A helical minibinder against a Camelina sativa DUF724 protein

The starting design was an 87-residue minibinder with two long helices lying against a mostly helical target, DUF724 domain-containing protein 4-like from Camelina sativa, of which this sequence may be a single domain. The structures, and every verdict on whether an edit helped binding, came from computation, not measurement.

Target sequence: MTLILYTIKAILIVDVPPPGSGEDIVLPFTKTLDYWKEYELSEFYNRIPQRPHFRPLFYSLGIFREWVALSLTMTFIELTKIVDDIGEDTPRSKLDGYKEASEMLEEHGFDVKAPLSRIKELLSVVKNGLKNIIEEQKGVEKDV

Starting binder: DDEDDREEELEILLAFNKFAKGIEEEIRGLLEDLEDIPNDGDDDIEERLEIAQTAEEAAEAFAPSMEPFMEKIRDRDRRRRRRRRRR

Co-folded model of the target and the binder:
Amino acid sequence: MTLILYTIKAILIVDVPPPGSGEDIVLPFTKTLDYWKEYELSEFYNRIPQRPHFRPLFYSLGIFREWVALSLTMTFIELTKIVDDIGEDTPRSKLDGYKEASEMLEEHGFDVKAPLSRIKELLSVVKNGLKNIIEEQKGVEKDV
Amino acid sequence: DDEDDREEELEILLAFNKFAKGIEEEIRGLLEDLEDIPNDGDDDIEERLEIAQTAEEAAEAFAPSMEPFMEKIRDRDRRRRRRRRRR
């Protein structure tokens, strides 16, 4: 029993690199997956220098930390591409989803100020457009 | 067309994140169950071993479970690059 529990803990817990070798940010994992090279070279990832801290992952079991961090990095790249192409005709339900994804990335230290601001701007335009339609209906009723 | 591909890829990535979190929550639950079982009888020992084996199997299967998601995303990226070059 004790050996089994020790073995499971050794599999699930990965040592965090000591501070001082990286100086600025201590990541909750070590990059070992070959996928990082591909996604960190993306023009969308490098548009604004990204230094995500991934601090919420300190509360994750060690074997999950790197994979989730990679998934979030890929999510940032795809969201950046999507936000480049959204407009006033984008459904509100999609804008709400993009906002939620952006807020999740922000929690992990991604700089999402630009995409989040664009999404919030479009959400405001949709709301104001509905107000204008309601005011026009009231005006038509008045004239009748 | 390209907008639909990007949205599908985002959905795949969000599903990937949810799947990984779901597996982690399951393993944490097994580890908590293991800590709550007394270690003083034959039935208790057998139950603890079964839970520990389940947690170990799930942990060892995690990376292989993630590889199909990675392949799906990379295959979609390769198809998009081919379409752009042909334009």

The binder's first helix ran from the target's Ile82 and Tyr98, past Phe64, to Leu12. Its second came back from the target's Met1 and Ile4, across Trp67 and Tyr35, to Met74. Much of the contact was hydrophobic, with hydrogen bonds to the target's Tyr59 to Leu61 stretch and salt bridges to its Glu38, Glu78 and Asp85. Each step edited the best design so far and was compared with it.

The first step was Glu3Lys, at a residue near the start of the first helix that only grazed the target's Asp85. The predicted effect was neutral, and the edit was dropped. Lysine stayed just as peripheral, probably too loosely engaged for the charge reversal to count.

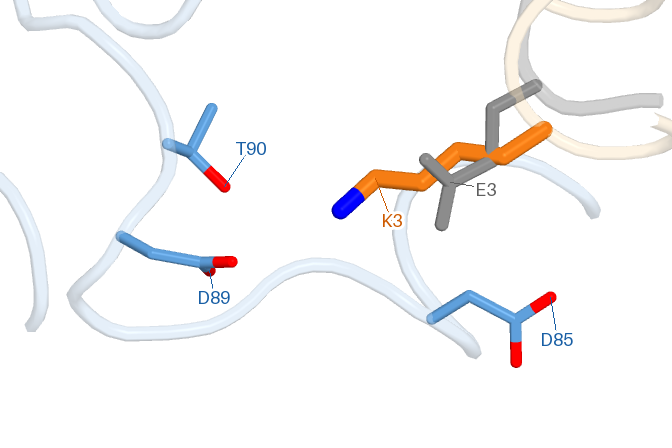
Glu3Lys near the target's Asp85, Asp89 and Thr90, with the old side chain gray, the new one orange and target residues blue. In every panel, a dashed line is a polar contact in that particular model; only those that persist from model to model count as bonds in the text.

Arg48Met replaced a second-helix arginine that rested against the target's Met1. This scored level with the starting design and was not kept. Methionine found no lasting partner, suggesting that the contact with the target's N terminus was worth little.

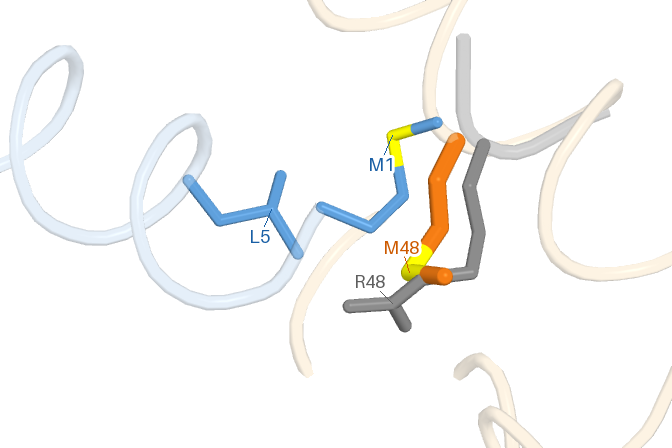
Arg48Met with the target's Met1 and Leu5.

Next came Glu67Leu, in the second helix, where the glutamate hydrogen-bonded to the target's Tyr35 and lay against its Trp67. Predicted affinity fell. Leucine touched both rings but could not make the hydrogen bond, and the binder's Phe16 lost its hold on the target's Trp67 and Ser71. Hydrophobic contact alone apparently did not replace what glutamate offered.

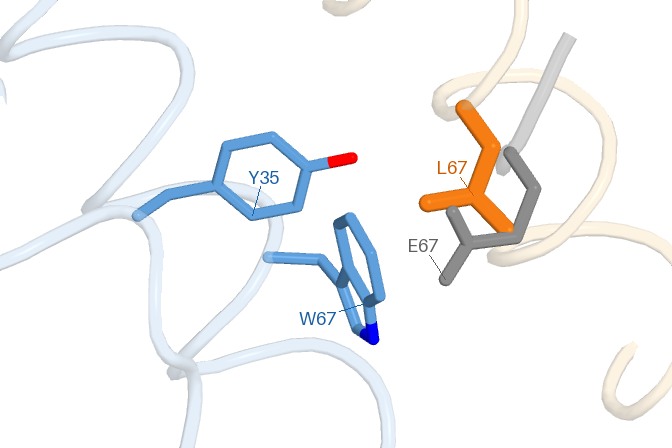
Glu67Leu with the target's Tyr35 and Trp67.

Glu56Arg reversed the charge of a second-helix residue that leaned on the target's Ile11. It scored below the starting design. Arginine made no consistent contact, so the lost packing may have been the cost, although the contacts do not show why it failed to settle there.

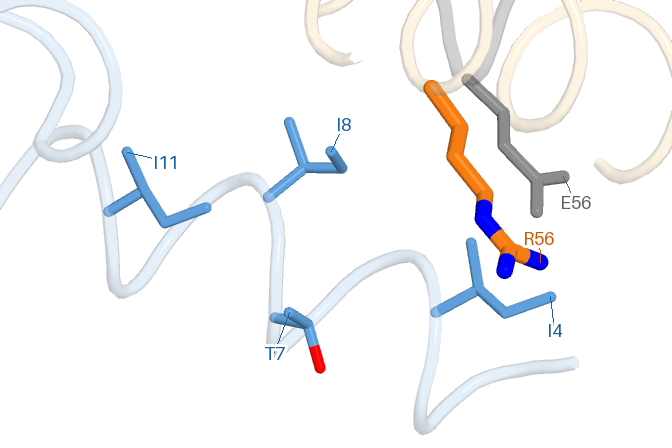
Glu56Arg with the target's Ile4, Thr7, Ile8 and Ile11.

In Leu10Ala + Leu31Met + Glu60Met + Ala63Thr, the original residues met, respectively, the target's Ile82 and Tyr98, Leu12, Ile11 (only faintly) and Trp67. The predicted effect was strongly negative, and the binder could no longer be placed reliably. Shrinking Leu10 could have left a hydrophobic gap, and threonine could have crowded the tryptophan, but the edits cannot be separated.

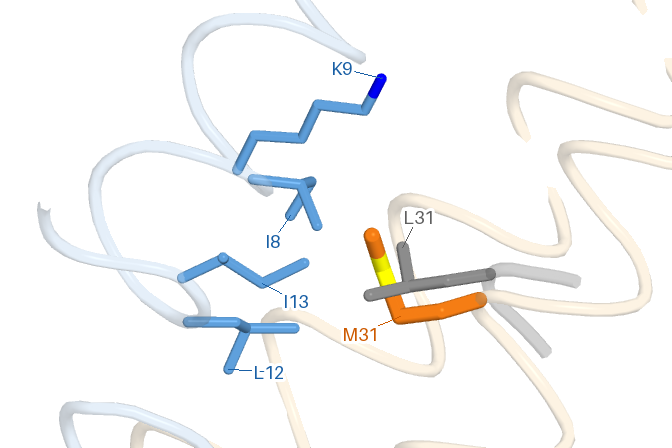
Leu31Met with the target's Ile8, Lys9, Leu12 and Ile13.

The next step was Ile23Leu + Leu49Phe + Ile73Gly + Arg74Asn. The first three positions contacted the target's Phe64, Ile4 and Met74, while the arginine lay against its Tyr35 and paired with its Glu38. Predicted affinity dropped. Leu23 still reached the target's Phe64, but Phe49 had no regular partner, and Gly73 and Asn74 only skimmed the surface. Lost packing, the missing salt bridge and a helix-weakening glycine could all have contributed.

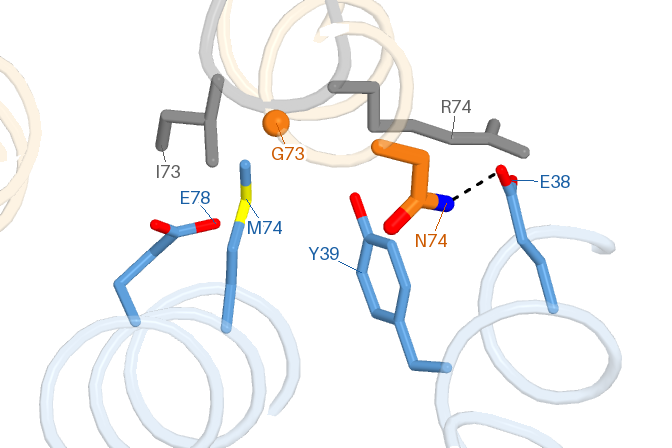
Arg74Asn and Ile73Gly with the target's Glu38, Tyr39, Met74 and Glu78, the old binder laid onto the new pose.

Phe62Ile changed a second-helix ring that sat against the target's Phe64 and Trp67. The variant scored far below the starting design and had no trustworthy binding mode. Isoleucine is also hydrophobic, so the likely problem was shape: a short, branched side chain cannot span two aromatic neighbours as a broad ring can.

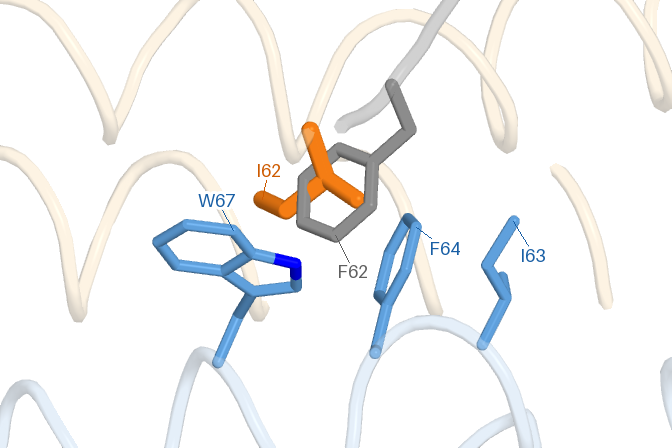
Phe62Ile with the target's Ile63, Phe64 and Trp67.

Leu13Gln + Ile23Pro + Leu49His + Glu60Phe altered residues touching, in turn, the target's Met74 and Glu78, Phe64, Ile4 and, marginally, Ile11. Predicted affinity fell sharply, with no dependable pose. A proline inside the first helix is an obvious suspect, but two leucines also became polar, so the blame remains shared.

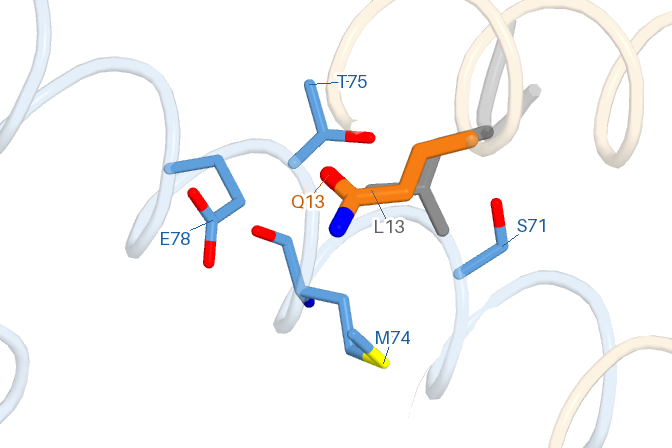
Leu13Gln with the target's Ser71, Met74, Thr75 and Glu78.

Glu67Ser returned to the glutamate that engaged the target's Tyr35 and Trp67. The predicted effect was negative. Serine scarcely reached either ring, and a new hydrogen bond from the binder's Glu71 to that tyrosine did not make up for it. Taken with the leucine variant, this suggests that the position benefits from both length and a polar tip.

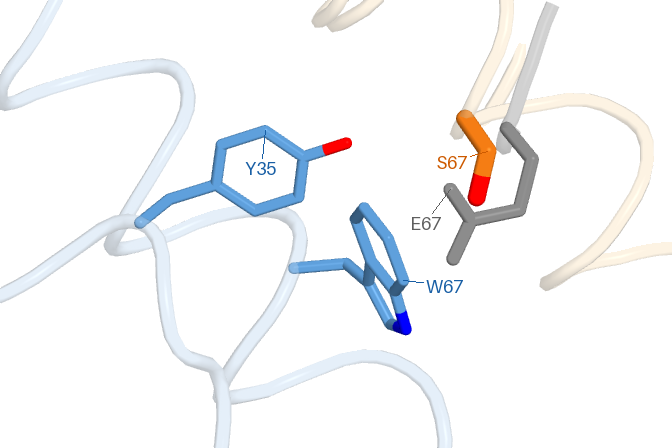
Glu67Ser with the target's Tyr35 and Trp67.

Glu3Leu revisited the residue on the fringe of the target's Asp85. Predicted affinity rose, and this became the best design so far. Leucine settled against the target's Ile82 and Ile86. Since lysine had also removed the negative charge without benefit, the gain probably came from covering these hydrophobic side chains.

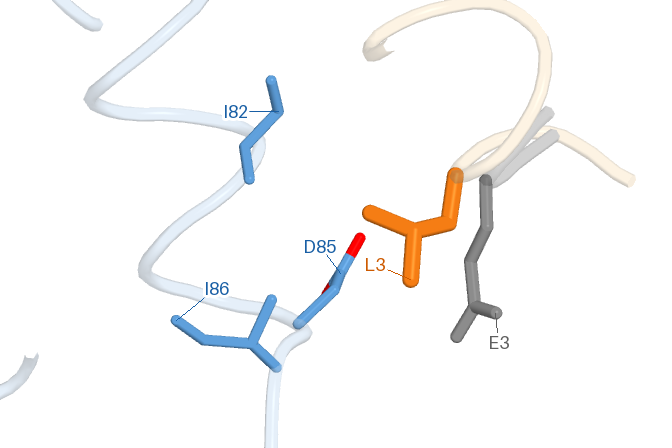
Glu3Leu with the target's Ile82, Asp85 and Ile86.

On that background, Asn17Ile replaced a first-helix residue in glancing contact with the target's Val68, Ser71, Leu72 and Met104. It scored above the best design so far and was carried forward. Isoleucine fitted against the target's Ser71 and Leu72, although the binder's Phe16 slipped off the target's Trp67. A nonpolar side chain presumably suited this largely greasy hollow better than an amide did.

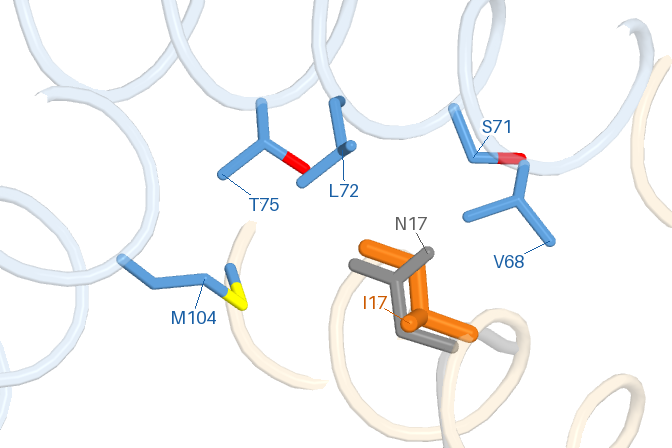
Asn17Ile with the target's Val68, Ser71, Leu72, Thr75 and Met104.

Glu24Leu changed a first-helix residue that lay against the target's Ser60, Leu61 and Phe64 and hydrogen-bonded to the backbone of that leucine. The predicted effect was heavily negative, leaving no credible placement. Despite the hydrophobic neighbours, the exposed loop backbone seems to need a hydrogen-bonding partner, which a leucine side chain cannot be.

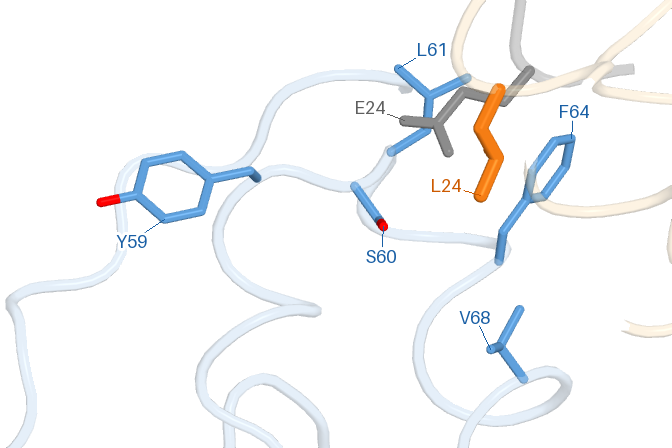
Glu24Leu with the target's Tyr59, Ser60, Leu61, Phe64 and Val68.

Then came Arg6Phe + Glu9Gly + Glu24Asp + Met66Lys. Arg6 had lain along the target's Glu78, Lys81 and Ile82 and formed a salt bridge with its Asp85, while Glu9 sat close to the like-charged target Glu78. Glu24 held the target loop, and Met66 touched the target's Trp67. Predicted affinity rose, and all four edits entered the best design so far. Phe6 covered the target's Lys81 and Ile82, giving up the salt bridge, and Gly9 removed the close pairing of acids. Asp24 kept the backbone hydrogen bond and also bonded to the target's Ser60, while Lys66 stayed on the tryptophan. Better packing and less repulsion are plausible reasons, but no edit was isolated.

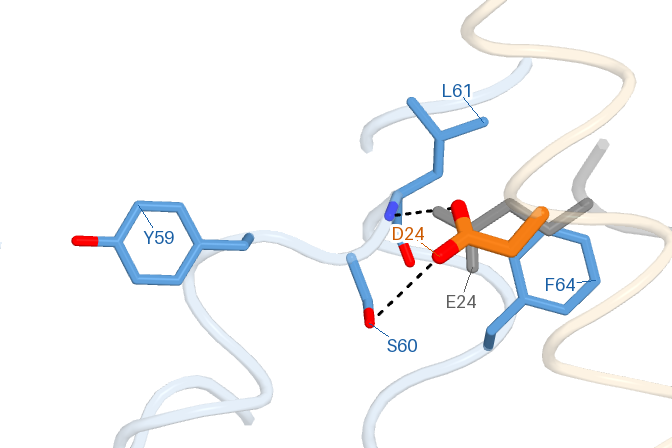
Glu24Asp with the target's Tyr59, Ser60, Leu61 and Phe64.

Glu7Arg reversed a first-helix charge that formed a salt bridge with the target's Lys94 and hydrogen-bonded to its Tyr98, lying against both. Predicted affinity was essentially unchanged, so glutamate stayed. Arginine kept a hydrogen bond to the tyrosine and still touched the lysine despite their like charges, implying that the salt bridge mattered little.

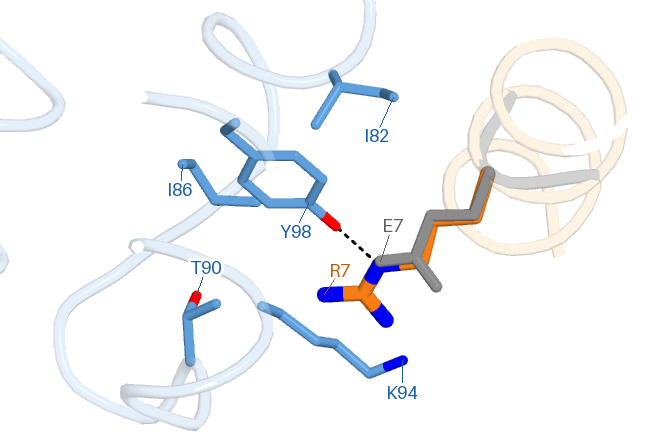
Glu7Arg with the target's Ile82, Ile86, Thr90, Lys94 and Tyr98.

Glu7Asp + Glu35Asp + Lys66Glu + Met70Ile changed that same glutamate, another that touched the target's Leu5 and paired with its Lys9, the lysine on its Trp67, and a methionine spanning its Tyr35, Trp67 and Met74. The combination scored below the best design so far. Asp7 kept the polar interactions, Ile70 kept the same neighbours, and Glu66 added a hydrogen bond to the tryptophan. However, the shorter Asp35 lost its salt bridge, and the binder's Phe62 came off the target's Trp67. Either loss might have mattered.

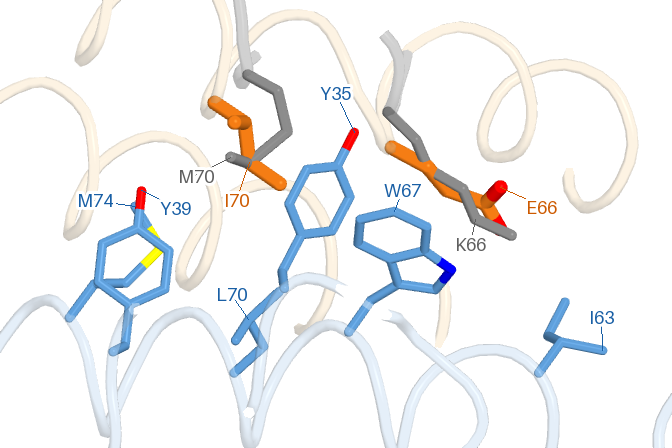
Met70Ile and Lys66Glu with the target's Tyr35, Tyr39, Ile63, Trp67, Leu70 and Met74.

Asp24Ser + Leu49Phe + Ala52Asn + Phe62Met altered the contacts with, respectively, the target's Ser60 loop, Ile4, Ile8, and Phe64 and Trp67. Predicted affinity fell steeply, and no convincing complex emerged. Losing the ring at position 62 fits the earlier isoleucine result, though any of the other edits could have added to the damage.

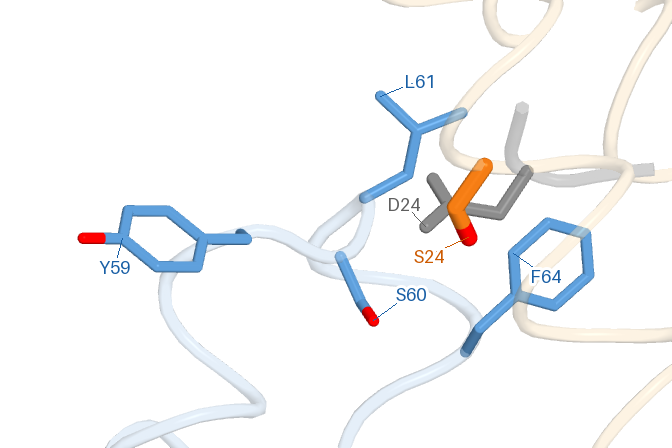
Asp24Ser with the target's Tyr59, Ser60, Leu61 and Phe64.

Lys66Trp put a bulky aromatic where lysine lay against the target's Trp67. The predicted effect was negative. The new ring touched the target's Tyr35 as well as its Trp67, but the binder's Phe69 lost contact with the target's Trp67 and Met74. The extra bulk probably displaced useful packing that the slimmer lysine allowed.

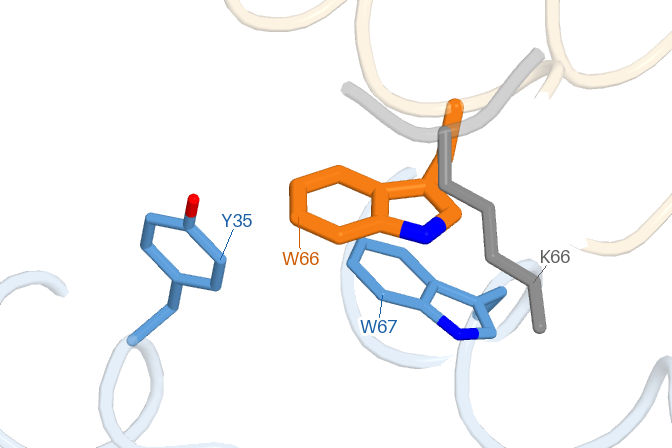
Lys66Trp with the target's Tyr35 and Trp67.

In Asp1Asn + Glu7Ser + Asp24Ser + Phe62Leu, the first residue had no settled contact, while the others engaged the target's Lys94 and Tyr98, its Ser60 loop, and its Phe64 and Trp67. This scored far below the best design so far. Asn1 remained free, and Ser7 kept only the hydrogen bond to the tyrosine. Ser24 still bonded to the loop backbone but lost the target's Phe64 and the hydrogen bond to its Ser60. Leu62 no longer reached the target's Trp67, nor did the binder's Met70. A weakened grip on the aromatic patch is a likely reason, though it cannot be assigned to one edit.

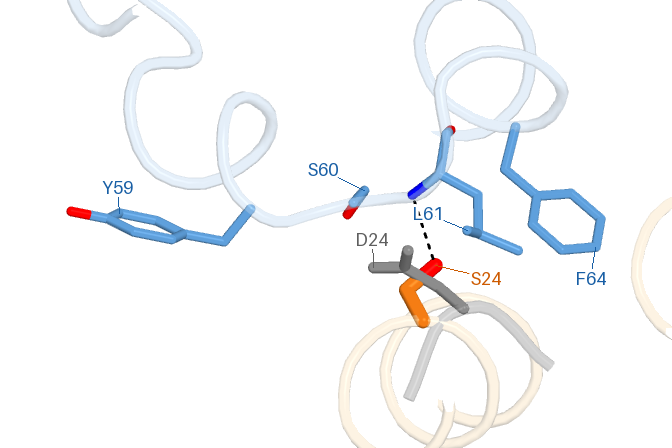
Asp24Ser beside the target's Tyr59, Ser60, Leu61 and Phe64.

The best design overall carried Glu3Leu + Arg6Phe + Glu9Gly + Asn17Ile + Glu24Asp + Met66Lys. It scored far above the start, and its interface was predicted with confidence.

Final binder: DDLDDFEEGLEILLAFIKFAKGIDEEIRGLLEDLEDIPNDGDDDIEERLEIAQTAEEAAEAFAPSKEPFMEKIRDRDRRRRRRRRRR

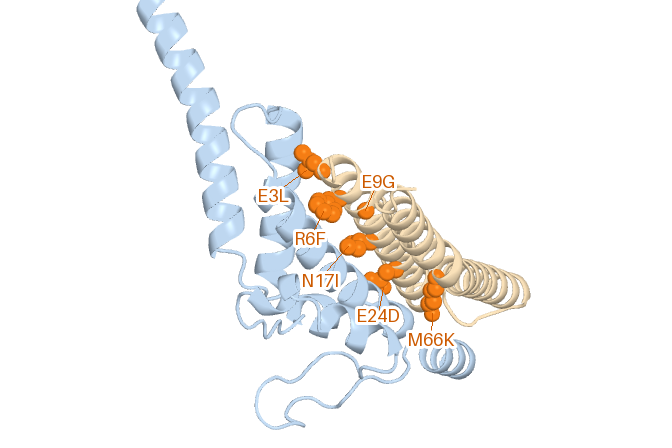
The final complex, with the target pale blue, the binder pale orange and side chains that differ from the start shown as orange spheres.

For this target, the predictions favor a long hydrophobic face held in place by a few polar contacts. On the binder's first helix, they favor leucine at position 3 against the target's Ile82 and Ile86, and isoleucine at 17 against its Ser71 and Leu72. Binder residues Phe6, Leu10, Leu13 and Ile23 extend that face, though none was tested alone. Position 24 appears to need a hydrogen-bond acceptor, glutamate or aspartate, for the target's Ser60 and Leu61 loop. On the second helix, the predictions favor phenylalanine at 62 against the target's Phe64 and Trp67, a slim side chain at 66, and glutamate at 56 and 67, with the binder's Met70 and Ile73 covering the target's Met74. Charge seemed to matter little at binder positions 7 and 48. The predictions argue against a purely hydrophobic residue at 24 or 67, a nonaromatic one at 62, arginine at 56, and tryptophan-sized bulk at 66.